Changes to a nanobody against bacterial phosphoglycolate phosphatase

The target was a bacterial phosphoglycolate phosphatase: MKYRAVIFDLDGTLLNTLEDLANCMNDVLDRSGFLPHRVEAYKYFVGDGMENLVRRALPEGKRHDEATVAECLAAMRWEYGNRWKERTRPYEGIPQLLDALVKRGIKIAVLSNKPDEFTRKMVAELLPHWTFDPVFGERPPVPRKPDPSGALEIANHLKIPAGDFLYLGDTNTDMQTAVAAHMQAIGVLWGFRGADELLASGAETLIETPMSLLKLLD

The starting nanobody (numbered sequentially, not by an antibody scheme) was: EVQLVESGGGLVQPGGSLTLSCAASGSNFEEYRMAWYRQAPGKKRELVAEIIFTMSKKYMDSVKGRFTISRDNAKNSVYLQMNSLRAEDTAVYYCAASKLSWFGTSSEHWGQGTLVTVSS

Folding the sequences together gives this model.
């Protein structure tokens, strides 16, 4: 058995958060007099923190208007804080994968660019049957992904060499994090980005379903 | 701790206008989402309008274009300008303040209400 631990991204990997994020942000845009986006566009806005989600959703001329950004971020905090689990659920196959990993004695952890307190709450409420050790969101001054610091901190915490990690993620940011941390970069095809982008960003393997990961553990 | 005092209610004819005011006491007013609710006799309390900071506003459908919410953070005040009033706008209007959080932590404060009566 070569691999001893798995790091998971949250949004687009463990949890299908897209509709809740999009619906909340579109309502924030509407309140401020801006046009909404199709839900699919949010696949390219999510992953680099809530402030960047807000900036990318705003019209080009407003993305650096700090007063507008602050107003929209406050509104998003209100909307998403009250609506974050309306449609958010684990992807099909994730519970079965987590059961299988735990049964095999493989450590599981979370690394997300979502605020740390929110990341921990979402995992506790939506994935309560499994113990992730640790669950890390964005925790200044630790640099967020694609900087490998958070991933390497997890490796140090578990006392497992980086080379013994699988890193599962659905975006270029995740693949870049895994490569920089010297972990196995596994691109998942059920999330936000497609095969070509994941491969170009350093994915060593692509998987179409969560349970397909188990084939890599042989 | 936030305390809220509404004013400006009264009797008005259909088609008329009225401005409600809500004065907030306490610090960090700008950290609160502010809202107006109303409750007619025998009806459920309903959200009329809400405002986050100065620009992010939401209105119930039946008041859009007629009511305007605004806030003055320097005066710790929120306002509801009500134009083109109709009989169905008759209700007790309540000011509410909710602290912003990522977890929806309820620290919700209510005023005692001010009566608006629209009748010919």
């Amino acid at each position: 058995m070569k691999y001893r631990a798995v790091i998971f991204d949250l949004d687009g990997t463990l949890l299908n958060t897209l509709e809740d994020l999009a619906n909340c942000m579109n309502d924030v845009l509407d309140r401020s007099g801006f046009l909404p986006h199709r839900v699919e566009a949010y696949k390219y806005f999510v992953g680099d923190g809530m402030e960047n989600l807000v900036r990318r959703a705003l019209p080009e001329g407003k993305r650096h208007d700090e007063a507008t950004v602050a107003e929209c971020l406050a509104a998003m905090r209100w909307e998403y804080g009250n609506r974050w689990k309306e449609r958010t659920r684990p992807y099909e196959g994730i519970p079965q994968l987590l059961d299988a990993l735990v049964k095999r004695g493989i450590k599981i952890a979370v690394l997300s660019n979502k605020p740390d307190e929110f990341t921990r709450k979402m995992v506790a409420e939506l994935l309560p049957h499994w113990t992730f050790d640790p669950v890390f969101g964005e925790r200044p001054p630790v640099p967020r992904k694609p900087d490998p610091s958070g991933a390497l901190e997890i490796a140090n915490h578990l006392k497992i060499p980086a080379g013994d990690f699988l890193y599962l993620g659905d975006t270029n940011t995740d693949m870049q994090t895994a490569v920089a941390a010297h972990m196995q970069a596994i691109g998942v095809l059920w999330g936000f980005r497609g095969a070509d982008e994941l491969l170009a960003s350093g994915a060593e393997t692509l998987i179409e379903t969560p349970m397909s990961l188990l084939k890599l553990l042989d | 701790e936030v305390q809220l005092v509404e004013s400006g209610g009264g009797l008005v004819q259909p088609g008329g206008s009225l401005t409600l005011s809500c004065a907030a006491s306490g610090s960090n007013f700008e950290e609160y989402r502010m809202a107006w609710y109303r409750q007619a006799p025998g009806k459920k309390r309903e959200l009329v309008a809400e405002i986050i900071f100065t620009m992010s506003k939401k209105y119930m459908d039946s008041v859009k274009g007629r009511f305007t919410i605004s806030r003055d953070n320097a005066k710790n005040s929120v306002y509801l300008q009500m134009n083109s009033l109709r009989a169905e706008d008759t209700a007790v209007y309540y000011c509410a303040a909710s602290k912003l959080s990522w977890f929806g932590t309820s620290s919700e404060h209510w005023g005692q209400g001010t009566l608006v009566t629209v009748s010919s």

All structures and outcomes here were predicted by computer, and none was measured in an assay.

The first mutant combined S98->N and F103->W in the binder's CDR3, where S98 had rested on target W78 and F103 on target E117, F118 and K121. The pair seemed favorable to predicted binding, and this became the running best. Both new side chains kept the same partners. Being larger, they may have covered them more fully, but neither change could be credited alone.

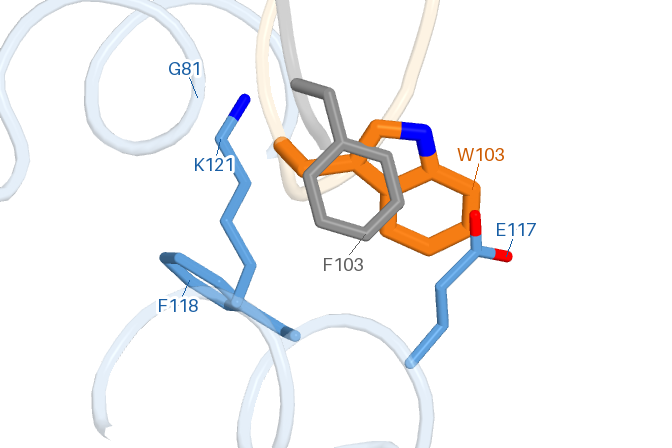
F103->W beside target G81, E117, F118 and K121, with the old side chain gray, the new one orange and target residues blue. These views use one predicted model apiece and draw its polar contacts as dashes; the text follows the consensus of the predictions, so the two can differ.

W102->E replaced a CDR3 tryptophan that sat among target M50, L73, M76, R77, P115 and F118. The mutant was predicted to bind worse than the running best and was dropped. The glutamate only grazed target R77 and P115, and the backbone hydrogen bond between binder G104 and target G81 disappeared. A short, charged side chain was probably a poor match for this largely hydrophobic pocket.

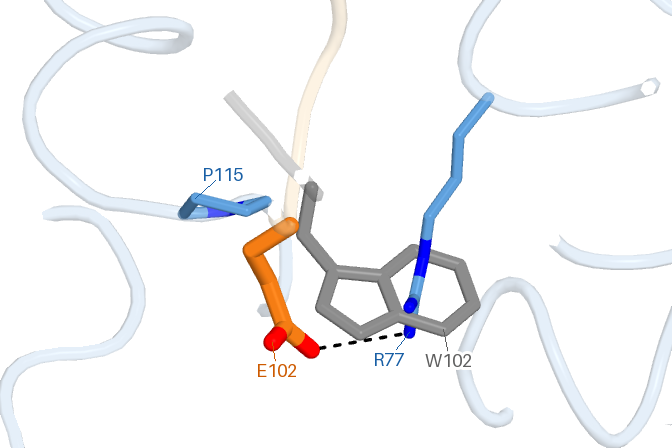
W102->E near target R77 and P115, with the old binder laid onto the new pose.

Next came S56->E in CDR2 with L100->G in CDR3. S56 had lightly touched target R31, E71 and A75, while L100 lay against target W78. With both changes made, modelled binding was badly compromised, so the running best stood. The mutant could not be placed reliably on the target. Glycine may have given up useful packing, or glutamate may have been repelled by target E71.

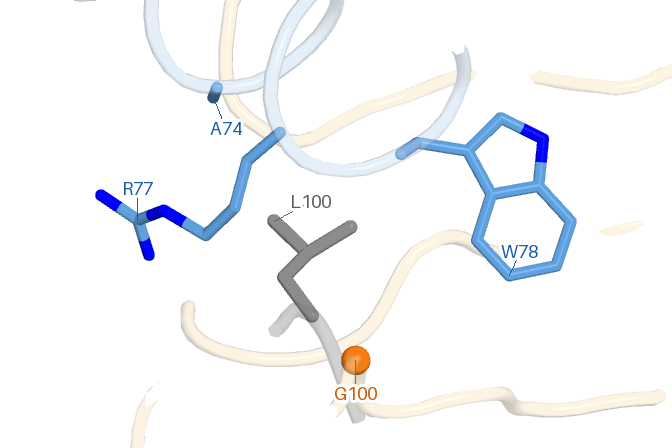
L100->G laid onto the earlier design's pose, with target A74, R77 and W78.

S56->R and K57->T changed neighboring CDR2 residues, both of which had brushed target R31, with S56 also near target E71 and A75. Afterward the binder was expected to hold on far more loosely than the running best, and neither change was kept. No trustworthy bound structure emerged. A long, positive side chain beside target R31 was a plausible problem, though the threonine could not be excluded.

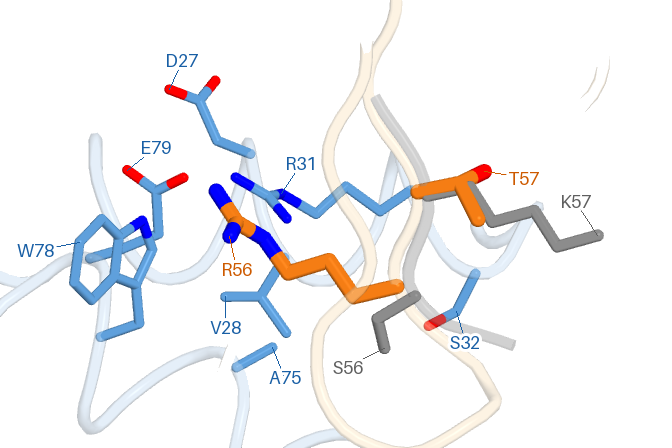
S56->R and K57->T laid onto the earlier design's pose, near target R31, S32, A75 and E79.

S101->T added a methyl group to a CDR3 serine in light contact with target R77 and G81. The computed verdict was a roughly equivalent binder, and the serine stayed. The threonine just reached target R77. Binder W102 lost contact with target M76 and binder G104 lost its hydrogen bond to target G81, but binder E50 was no longer close to the like charge of target E79. These shifts may have offset one another.

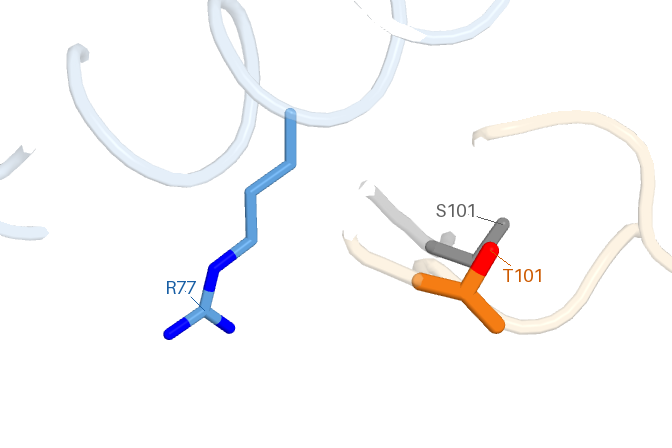
S101->T beside target R77.

W103->L shrank the CDR3 residue lying against target E117, F118 and K121. Placed in the running best, it appeared to favor binding in the prediction, and it was carried forward. Leucine kept target E117 and K121 while giving up F118. An aromatic ring was evidently unnecessary here, and a smaller aliphatic group may have fitted better along the carbon stems of those charged side chains.

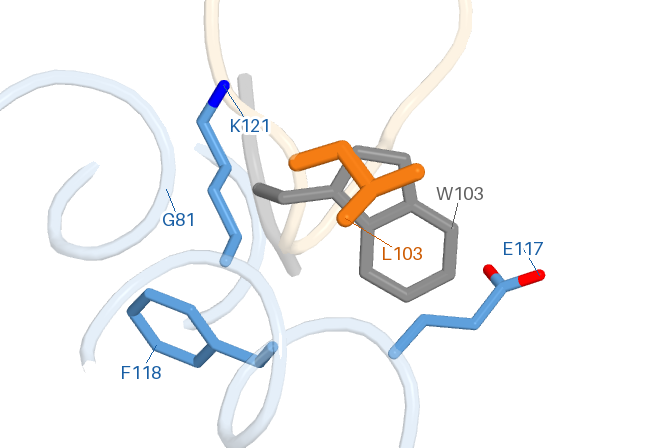
W103->L with target G81, E117, F118 and K121.

G104->R put a long side chain on a CDR3 glycine whose backbone was hydrogen bonded to that of target G81. This mutant bound worse in the model and was set aside. The arginine lay against target W78 and N82 and hydrogen bonded to N82, and binder F53 picked up target A70. However, the bond to target G81 was gone, as were binder T105's hydrogen bonds to target N82. The new contacts probably did not pay for disturbing the loop.

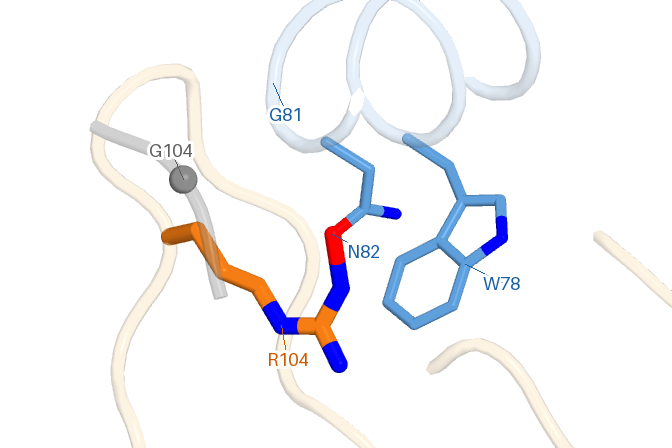
G104->R with target W78, G81 and N82.

W102->Q put a neutral amide in place of the CDR3 ring surrounded by target M50, L73, M76, R77, Y80, P115 and F118. The prediction was that this would severely compromise binding, so tryptophan remained. Glutamine reached only target R77 and P115. Binder L103 gained target F118, but binder G104 and T105 lost their hydrogen bonds to target G81 and N82. Since glutamate had also done poorly, the shared problem was likely the loss of a large hydrophobic anchor.

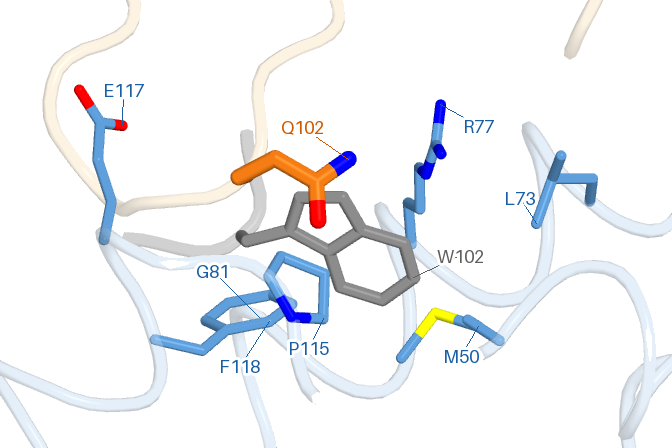
W102->Q among target M50, L73, R77, P115 and F118.

L100->I and T105->K came together in CDR3. L100 had leaned on target W78, and T105 had hydrogen bonded to target N82 through both backbone and side chain. After these changes the binder was predicted to grip more tightly than the running best, which it replaced. I100 touched target R77 as well as W78, while K105 kept the backbone bond and lay against target W78. Broader packing on this helix may explain the gain, though either change could have supplied it.

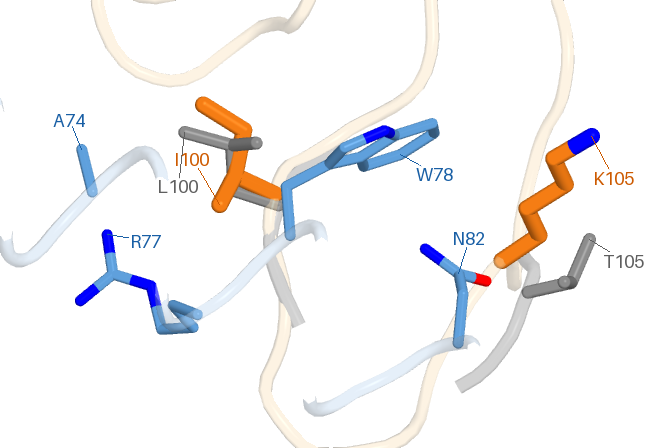
L100->I and T105->K with target A74, R77, W78 and N82.

I52->W in CDR2 was paired with L103->Y in CDR3. I52 had nestled against target A74, A75 and W78, and L103 had touched target E117 and K121, with a backbone hydrogen bond to the latter. The predicted verdict was a greatly impaired binder, and the pair was discarded. There was no dependable pose to inspect. Position 103 had already accommodated aromatic rings, so crowding by tryptophan at 52 seemed the likelier cause.

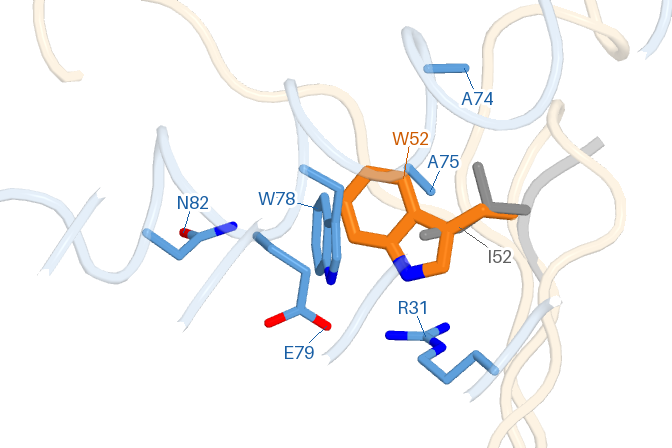
I52->W laid onto the earlier design's pose, near target A74, A75, W78 and E79.

F53->G removed a CDR2 ring that rested on target A70 and E71. The change seemed favorable to modelled binding and joined the running best. Glycine hardly touched target E71, but binder M55 now reached target T68 and binder I100 reached target A74. Less bulk, or greater backbone freedom, may have let the loops settle closer to the target.

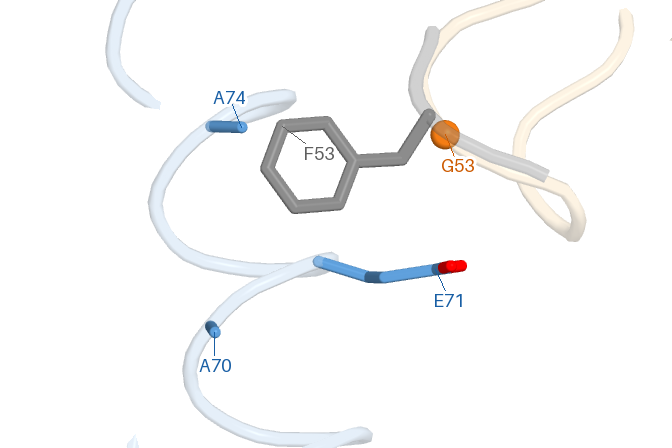
F53->G beside target A70, E71 and A74.

T54->N was combined with S56->E in CDR2. T54 had made backbone and side-chain hydrogen bonds to target E71, and S56 had skimmed target R31, S32 and A75. The mutant was computed to bind far worse and went no further. Its position on the target was uncertain. Disrupting the bonds to target E71 could have been responsible, but every mutant with a large, charged residue at binder position 56 had now fared similarly.

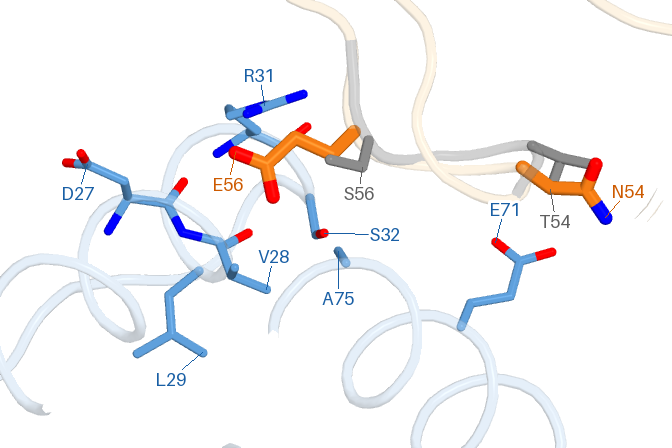
T54->N and S56->E laid onto the earlier design's pose, near target R31, S32, E71 and A75.

R33->S shortened a CDR1 arginine that lay against target W78. With this change, binding was expected to suffer, and the arginine was retained. Serine still touched target W78, so the contacts alone did not explain the result. Perhaps the longer side chain covered more of the ring.

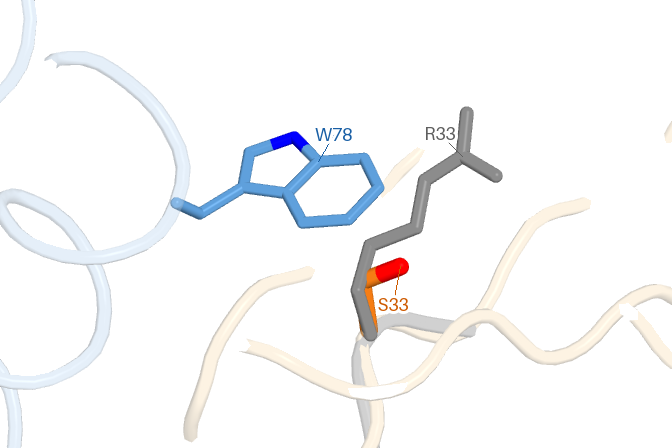
R33->S beside target W78.

K57->R in CDR2 was tried with G104->R in CDR3. The old residues had only glancing contacts, K57 with target R31 and G104 with target G81 and N82. The resulting binder held on much more loosely in the model than the running best and was not kept. R57 still only grazed target R31, while R104 touched and hydrogen bonded to target N82. Binder M55 lost target T68 and its backbone bond to target E71, and binder L103 lost its backbone bond to target K121. Arginine at 104 had already been unfavorable alone, making it the stronger suspect.

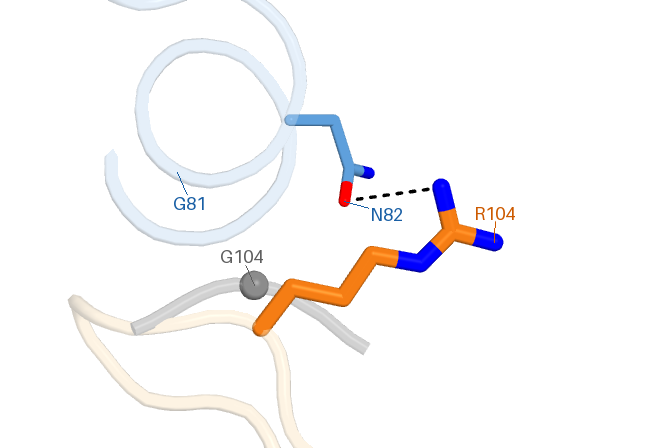
G104->R with target G81 and N82.

M55->I and S56->A altered adjacent CDR2 positions. M55 had contacted target T68 and E71, with a backbone hydrogen bond to E71, and S56 had sat just within reach of target R31, S32 and A75. The computed verdict was an improved binder, which became the running best. Isoleucine traded target T68 for S32 and preserved the E71 interactions, while alanine kept serine's light contacts. Compact, nonpolar side chains may have suited this spot, although their separate effects were unknown.

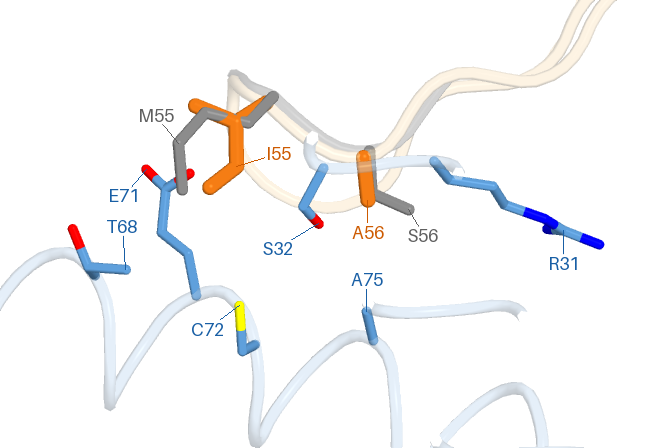
M55->I and S56->A with target R31, S32, T68, E71 and A75.

I55->P replaced the CDR2 isoleucine that touched target S32 and E71 and bonded to E71 through its backbone. This looked strongly unfavorable to predicted binding, so isoleucine stayed. Proline still touched target E71 but made no hydrogen bond, and the backbone bonds from binder T54 to target E71 and from binder K57 to target R31 also vanished. Proline has no amide hydrogen to donate, and its ring probably distorted the neighboring backbone too.

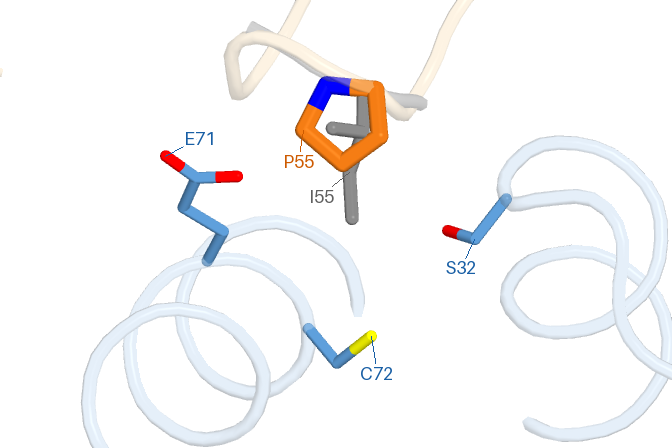
I55->P with target S32, E71 and C72.

E30->S changed a CDR1 glutamate that had no consistent contact with the target. The mutant was predicted to bind about as well, and the running best was left as it was. Serine found no lasting partner either, suggesting that this position lay outside the interface.

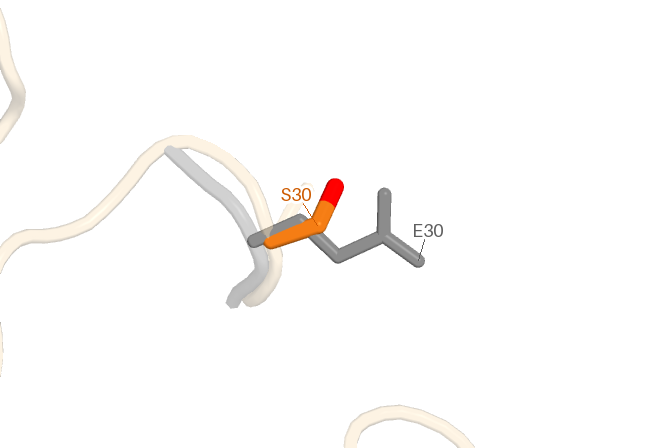
E30->S, with no target residue close enough to be drawn.

I100->W and L103->S were made together in CDR3. I100 had fitted against target A74, R77 and W78, and L103 against target E117 and K121, with a backbone bond to K121. The model indicated that binding would be heavily compromised, and both were dropped. W100 touched target W78 and G81, S103 kept only target E117, and binder W102 lost target L73 and M76. Extra bulk on one side of that anchor, or less support on the other, may have eased it partly out of its pocket.

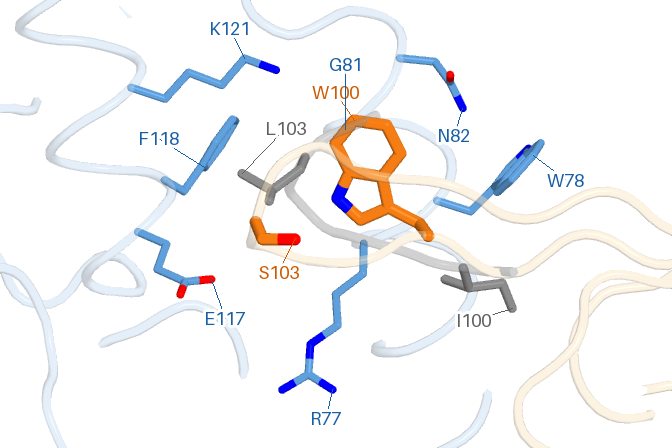
I100->W and L103->S with target R77, W78, G81, E117 and K121.

The best design overall came from the M55->I and S56->A mutant. Relative to the start it carried F53->G, M55->I, S56->A, S98->N, L100->I, F103->L and T105->K, and it was predicted to bind far better, with a confidently modelled interface.

Its sequence was: EVQLVESGGGLVQPGGSLTLSCAASGSNFEEYRMAWYRQAPGKKRELVAEIIGTIAKKYMDSVKGRFTISRDNAKNSVYLQMNSLRAEDTAVYYCAANKISWLGKSSEHWGQGTLVTVSS

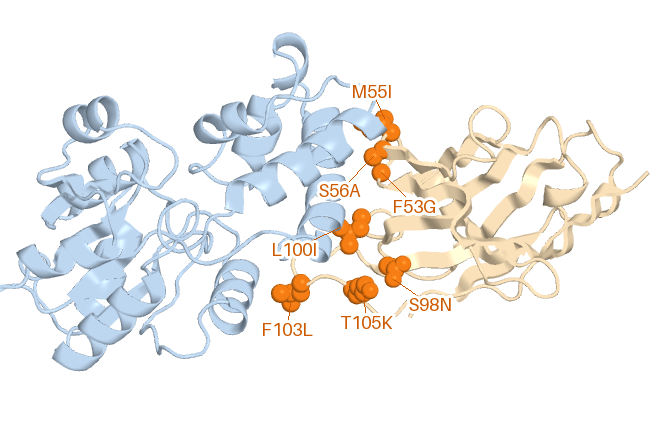
The final complex, with the target pale blue, the binder pale orange and side chains that differ from the start as orange spheres.

Against this target, the predictions favored a tryptophan at binder position 102, filling the pocket formed by target M50, L73, M76, R77, Y80, P115 and F118. They favored medium aliphatic side chains near it, with I100 on target A74, R77 and W78 and L103 on target E117 and K121. Target W78 was a second focus, also contacted by binder R33, I52 and N98, and arginine was preferred to serine at 33. The best CDR3 retained glycine at 104 and a backbone hydrogen bond from 105 to target N82.

In CDR2, the favored arrangement had small residues at 53 and 56, with T54 and I55 hydrogen bonded to target E71, and with target R31 held by a salt bridge from binder E50 and a backbone bond from binder K57. The predictions argued directly against glutamate or glutamine at binder position 102, arginine at 104 and proline at 55. On the weaker evidence of paired changes, they also discouraged large charged residues at 56, tryptophan at 52, glycine or tryptophan at 100, and serine at 103.